# Side-chain changes in a nanobody against an RloB domain-containing protein

The target was an RloB domain-containing protein from Pseudomonadota: MDLKNRKTNTKNTKKKILIVCEGARTEPSYFKSFRVHQDCEIVGAGSNTVSVVTHAMKMMKKESYREVWCVFDRDSFPKTRVKTALQLAAQNNIKIAFSNESFELWYVLHFQYLDTQITRADYCQKLNNLLGQKYEKNDVSMYKKLLENQRIAIANAKKLEGKVVPVGACNVDSYPYTTVYKLVERLNKIASTQ

The starting nanobody, numbered sequentially along its chain, was: DVQLVESGGGLVQPGGSLRLSCAASGFTISDFQMGWFRQAPGKEREFIGGITEGDGDAYYAVSVKGRFTISRDNSKNTLYLQMNSLRPEDTAVYYCAAIGSSYDDELGDLDYWGQGTLVTVSS

Backbone model:
């Protein structure tokens, strides 16, 4: 029998939540600030689309996780690559926190509802104004800066997804929207049950 | 400059087997995750499986898992699809493509497709 078929299986009910992020810095810094981060394994894959999902799949072969999430952006990747990543994730019970076009939309929604297409440079400029200081992608204090407005961001993101995305599907052509709020809600729920 | 040429398609009986090839030029296939897709008449192009860069770990869509095997020969810059236990619903034009990478270069738009190779499964 091949040893790869005998994954290390912990019977501990405190299995971690795996969060594999596309970016090495922005997303990991944000999620590492959550109270329950010790119950999470947060990894910046430094890759995109399908490679984020296959990275998570490799980790799942080596260790058993309570839940597995991949966080990535639509960006300008070919539609086929993004659709393939979403389909592969679904087939492997990997949840997706998806942003079209960028993760920074999640930050903007803490301050305002935004349903118009703007560029990645525009997101940064808008955040400079909303934060009252220069936005830095690696700012480890973003969770704290945004926390008081998190409920507003969740409401805005839900409203936005309902407006631009068909029910029951992540539409790669629908923008702007983000499903990052689903992961945020999940982490908050875990915190509330501890 | 980038070319993907699929071959090996044909007519085969249900339960039969075929081996498809995808010869790549203009880039090194082991630097990318490579995938196989198929498109049946009147349907959207469907992802059927892929192989990771470097290590060459294969992974599959549920519809073909256990019946199809993906492999790669780096010395020939060629991707393969071994199809076994073929069914009429496997009838489609089959394509290969690059589908992932941490590498960002001239292949930023990886929507390069060849003409594909037709597989017909019919009694």

All structures and binding effects described here were computed, and none was measured.

Step 1. The binder changes E53T/D55W/G100W sharply decreased predicted affinity relative to the starting design, which remained the baseline. Binder D55, in CDR2, had formed a salt bridge with target K58, while E53 and the CDR3 residue G100 had only grazed the target. The variant could not be placed reliably. Removing two acids and adding two bulky rings may have cost both charge pairing and fit.

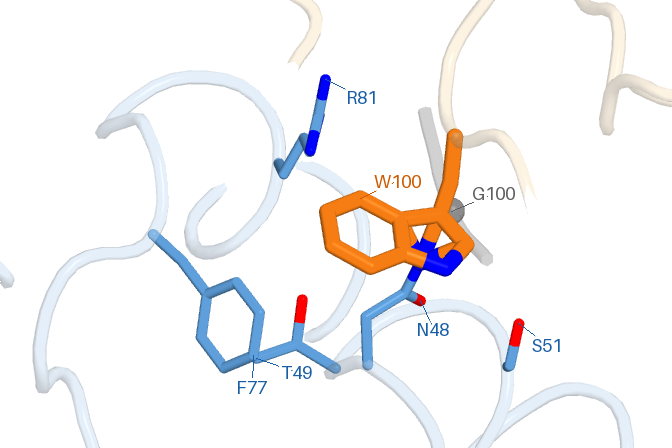
G100W is shown near target N48, S51 and R81, with the old residue in gray, the new one in orange and the target in blue. Here and below, any dashes link polar atoms that lie close in one sampled model; the text goes by what most predictions agree on, which may be fewer bonds.

Step 2. I29F/S101V was disfavored by the calculation. Binder position 29, in CDR1, made no lasting contact in either form, while position 101 lost its backbone hydrogen bonds to target N48 and S51. The binder shifted, gaining salt bridges from D109 and D111 to target R81 but losing the one to K58 and some packing on V50 and T54.

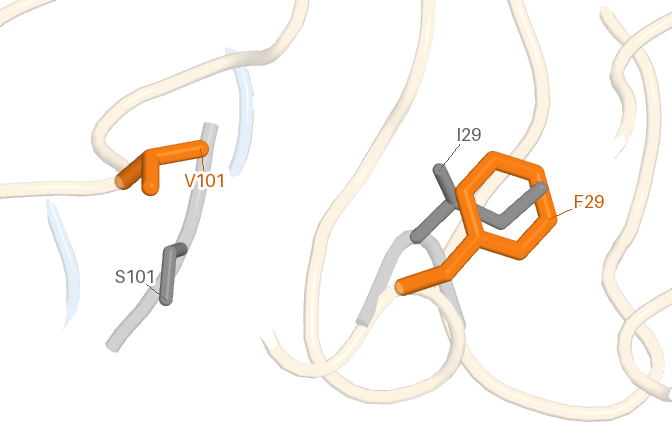
I29F/S101V is shown with the old binder laid onto the new pose.

Step 3. E53I/D55A/G108T was predicted to weaken binding greatly. Alanine could not keep binder D55's salt bridge to target K58, and threonine replaced a CDR3 glycine that had brushed target P78 and R81. No dependable pose emerged to show which change mattered.

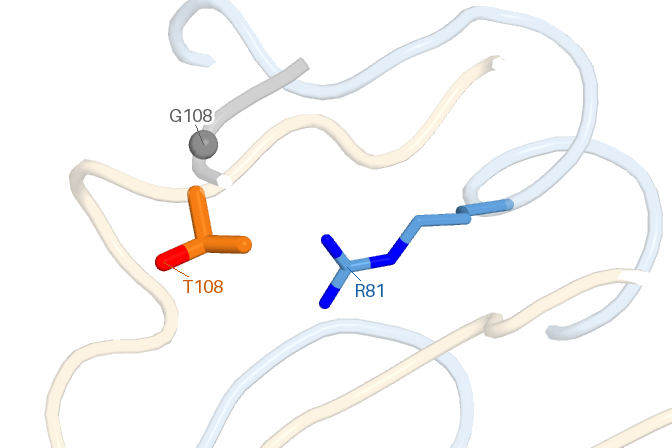
G108T appears beside target R81, with the variant laid onto the earlier pose.

Step 4. With D57K/S101L/D111I, predicted affinity fell steeply. Binder D57 had lain near target K58, S101 had bonded through its backbone to target N48 and S51, and D111 had rested against target P78. The new arrangement was uncertain, but losing two acids and adding a lysine plausibly suited this basic surface poorly.

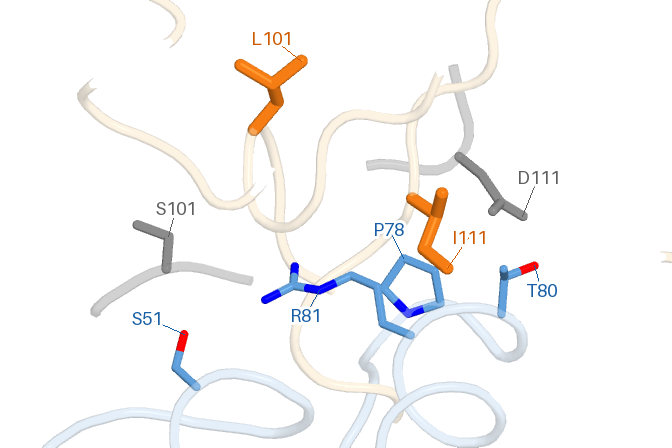
S101L/D111I is overlaid on the earlier pose, with target S51, P78, T80 and R81.

Step 5. Q33F/G100P/L110I increased predicted affinity and became the baseline. In CDR1, Q33 had hydrogen-bonded to target S51 and T54, whereas F33 lay against the helical residues V50 and T54, whose methyl groups can suit an aromatic ring. Binder P100 and I110 made only light contact, although proline may have stiffened CDR3. Elsewhere, binder D57 gained a salt bridge to target K61, T52 packing against target T54, and F47 a backbone hydrogen bond with target Q87, while Y59 left target V50. No single change could be credited.

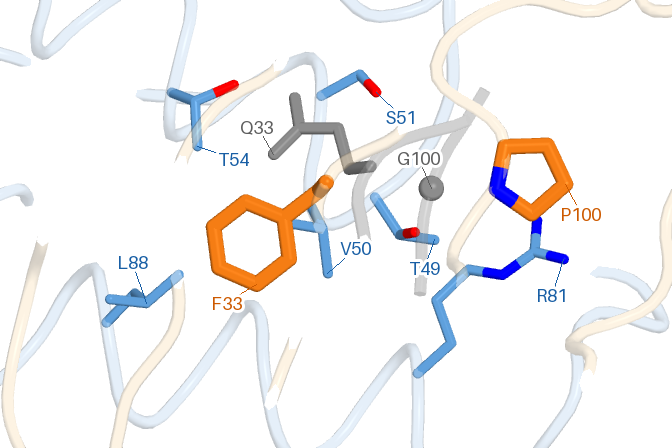
Q33F/G100P is shown among target V50, S51, T54 and R81.

Step 6. The calculation strongly disfavored P100Y/D109S. Both original CDR3 residues had lightly touched target R81, and the variant had no trustworthy pose. Tyrosine may have disturbed the loop's shape, while serine removed a negative charge near that arginine.

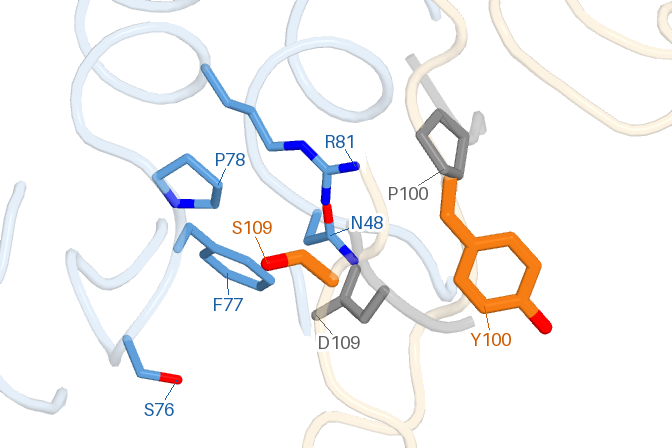
P100Y/D109S is drawn with target N48, F77, P78 and R81.

Step 7. Predicted affinity decreased with Y59I/Y103L/I110W. Binder I59 still met target M57, and L103 still met target G46 and S47, as the tyrosines had. W110 even added a backbone hydrogen bond to target R81. The contacts did not explain the decline, though aliphatic side chains may have covered these surfaces less well than flat rings.

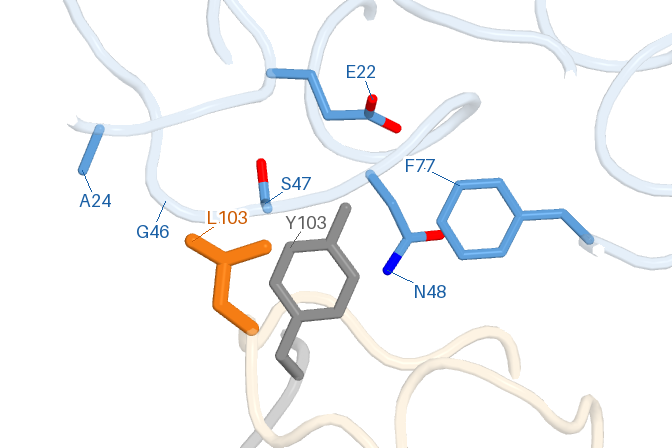
Y103L is shown beside target E22, G46 and S47.

Step 8. E53Q/I110N was predicted to weaken binding. Both binder positions stayed in marginal contact, 53 near target S51 and 110 near target R81. Binder D109 gained a backbone hydrogen bond to that arginine, and Y103 lost its packing against target G46. Polar asparagine may have supported CDR3 less well than isoleucine.

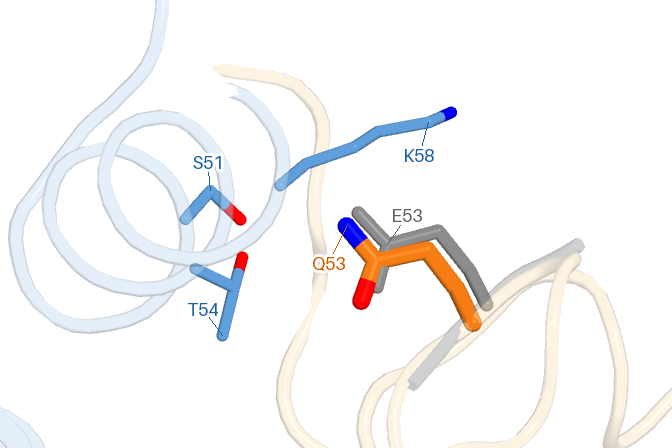
E53Q appears with target S51, T54 and K58.

Step 9. F33T/D57Q/P100Y brought a large decrease in predicted affinity. It removed the binder's ring against target V50 and T54, its charge opposite target K61, and its CDR3 proline. Any of these losses could have mattered, and the variant could not be positioned with confidence.

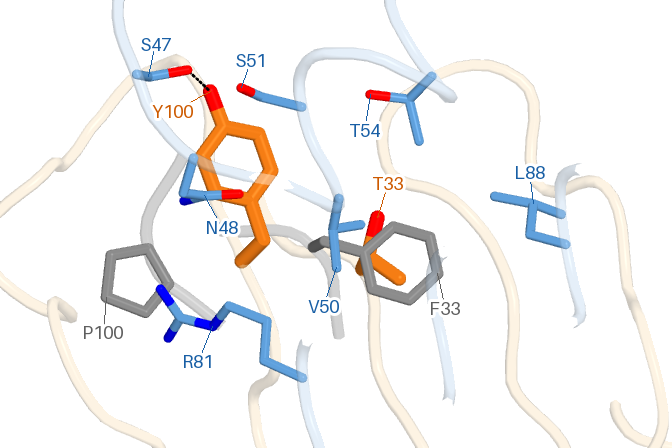
F33T/P100Y is shown with target N48, V50, T54 and R81.

Step 10. F33I/Y59S/Y103N was heavily disfavored by the calculation. Binder I33 kept the contacts with target V50 and T54, but S59 scarcely reached target M57, and N103 moved from target G46 and S47 to N48. Some packing appeared elsewhere, while binder F37 lost its hold on target T80 and I99 on target R81. Three smaller side chains probably filled the interface less well than the aromatics had.

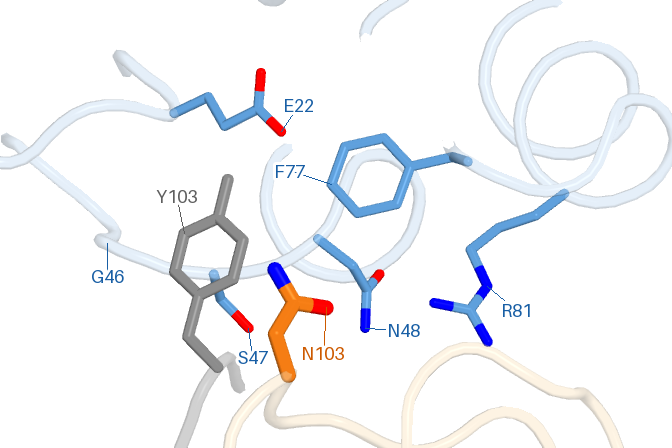
Y103N is drawn near target G46, S47 and N48.

Step 11. P100T alone lowered predicted affinity sharply. Binder P100 had only skimmed target N48 and R81, yet replacing it left no reliable pose. This suggested a role in loop shape: the original glycine and the proline may both have allowed a turn that threonine, tyrosine and tryptophan fitted poorly.

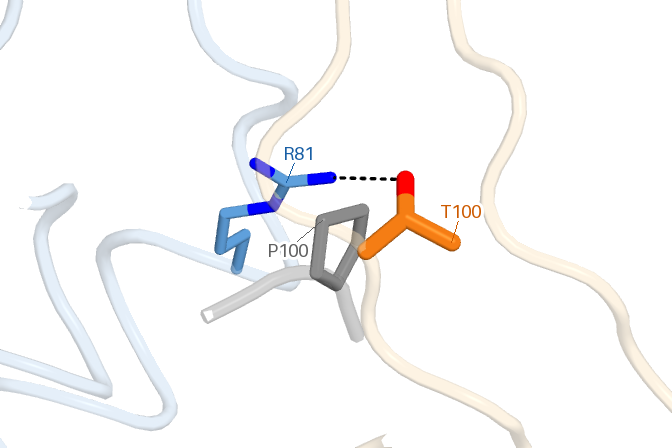
P100T is shown next to target R81.

Step 12. E53D/D57E/Y59K was predicted to weaken binding substantially. Binder D53 gained a salt bridge to target K58, E57 kept the one to target K61, and K59 retained target M57 while adding packing on L88 and a hydrogen bond to N92. Binder D111 lost its packing against target P78. These mostly added contacts did not account for the result, though placing a charged lysine against nonpolar residues may have been costly.

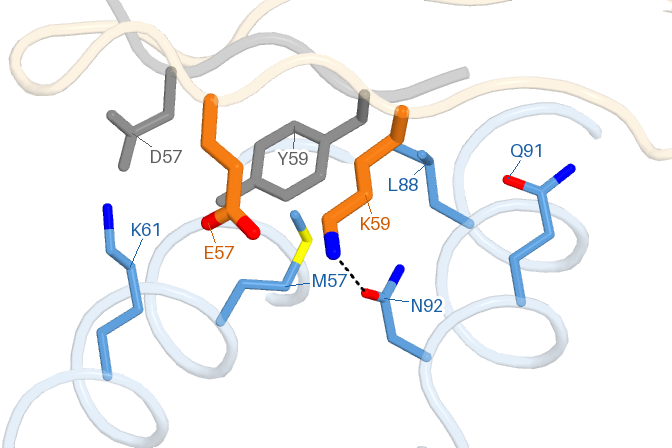
D57E/Y59K appears with target M57, K61, L88 and N92.

Step 13. E53Q left predicted affinity essentially unchanged and was not carried forward. Binder position 53 still grazed target S51, and Y103 again lost contact with target G46. By comparison, the decline in step 8 probably arose from I110N rather than from E53Q or that lost contact.

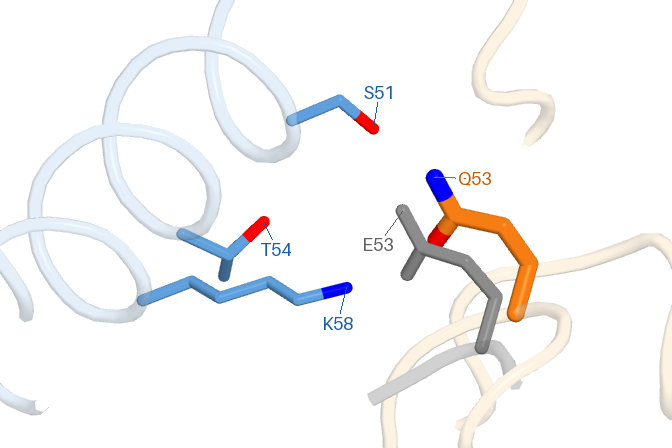
E53Q is shown beside target S51, T54 and K58.

Step 14. S101V was favored by the calculation and joined the baseline. Binder S101 had by now only brushed target S47 and S51, whereas V101 made a backbone hydrogen bond to target N48. Valine's side chain cannot form such bonds, so its branching may have helped orient the backbone. The same change had been disfavored in step 2, implicating either its partner I29F or the different surrounding sequence.

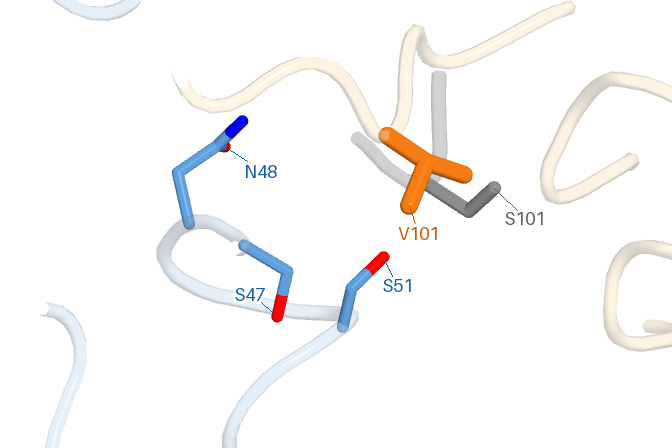
S101V is drawn with target S47, N48 and S51.

Step 15. Predicted affinity dropped greatly with V101D. The binder traded its backbone bond to target N48 for a hydrogen bond to target S51. It also lost the D55 salt bridge to target K58 and the packing of Y59 and V62 on target T54 and Q91, respectively. One hydrogen bond may not have repaid the cost of drawing a carboxylate out of water.

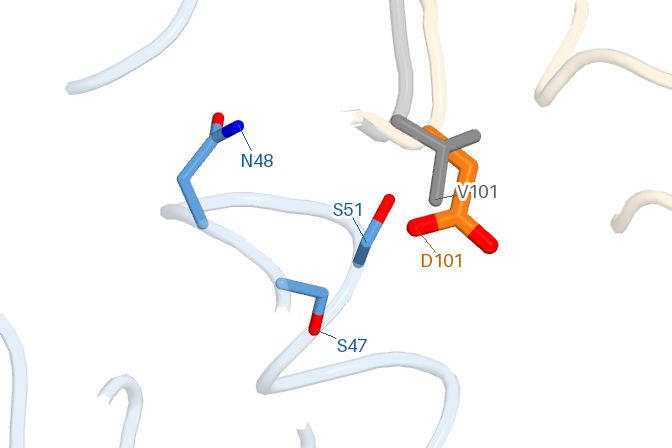
V101D is shown among target S47, N48 and S51.

Step 16. G108Q/D109F was predicted to strengthen binding and was kept. Binder G108 had made no persistent contact, but Q108 lay against target F77 and formed a backbone hydrogen bond with R81. Where binder D109 had only skirted the target loop, F109 covered its D75, S76 and F77. Binder Y60 also gained a backbone hydrogen bond to target Q91. Broader coverage of the loop probably helped, although neither change was tested alone.

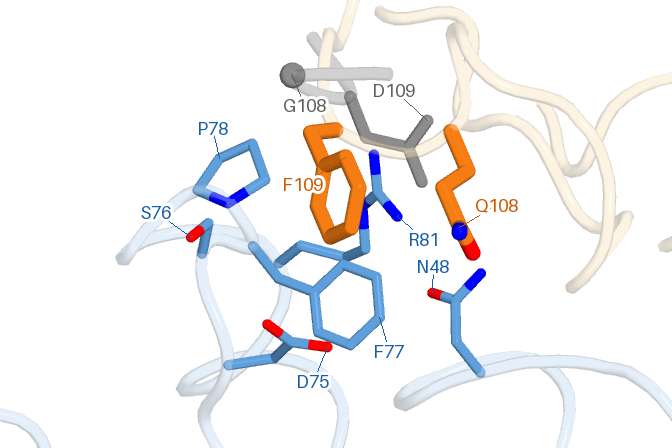
G108Q/D109F appears with target D75, S76, F77 and R81.

Step 17. D111L decreased predicted affinity. Leucine preserved the binder's packing against target P78 and R81 and added T80, but gave up the salt bridge to R81. Binder I110 gained a backbone hydrogen bond to that arginine, while Q108 lost target F77. The charge pair seemed to be worth more than the extra nonpolar contact.

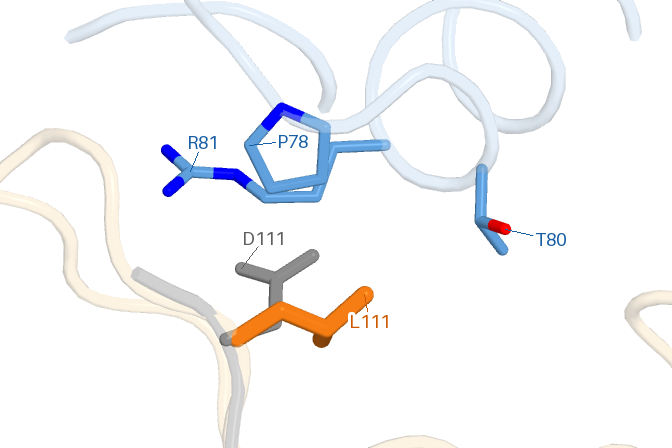
D111L is shown with target P78, T80 and R81.

The best design came from step 16 and carried Q33F/G100P/S101V/G108Q/D109F/L110I. It had a confidently modelled interface and far higher predicted affinity than the start: DVQLVESGGGLVQPGGSLRLSCAASGFTISDFFMGWFRQAPGKEREFIGGITEGDGDAYYAVSVKGRFTISRDNSKNTLYLQMNSLRPEDTAVYYCAAIPVSYDDELQFIDYWGQGTLVTVSS

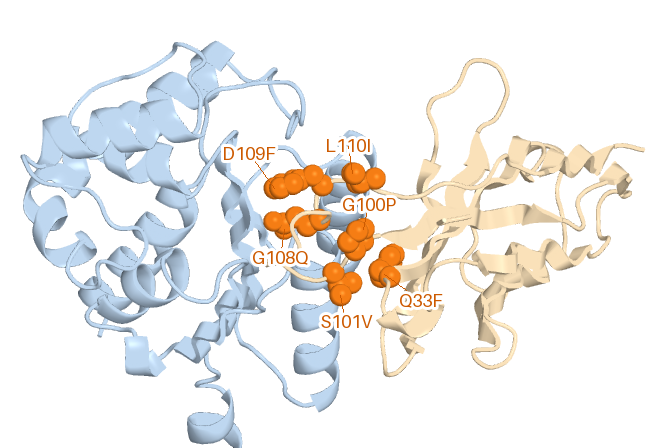
The final complex is shown with the target in pale blue, the binder in pale orange and the changed side chains as orange spheres.

Along the target helix spanning V50 to K61, the predictions favored aromatic packing flanked by an acid. Binder F33 met target V50 and T54, Y59 met target T54 and M57, and D57 paired with target K61. The binder's framework held the helix from T80 to Q91 through F37, F47, Y60, V62 and W113, with E44 pairing with target K83, though these positions were never varied.

In CDR3, the predictions favored proline at 100, valine at 101 and isoleucine at 110, probably for loop shape. They also favored broad coverage of the target's loops, with binder Y103 on target E22, G46 and S47, and Q108 and F109 around target F77. An acid at binder position 111 suited target R81.

The clearest things to avoid were threonine at binder position 100, aspartate at 101 and loss of the acid at 111, each tested alone. Combined changes also argued against replacing the interface aromatics or stripping acids from positions 55 and 57. Extra contacts often failed to raise predicted affinity, so the chemistry of each side chain appeared to matter more than how much it touched.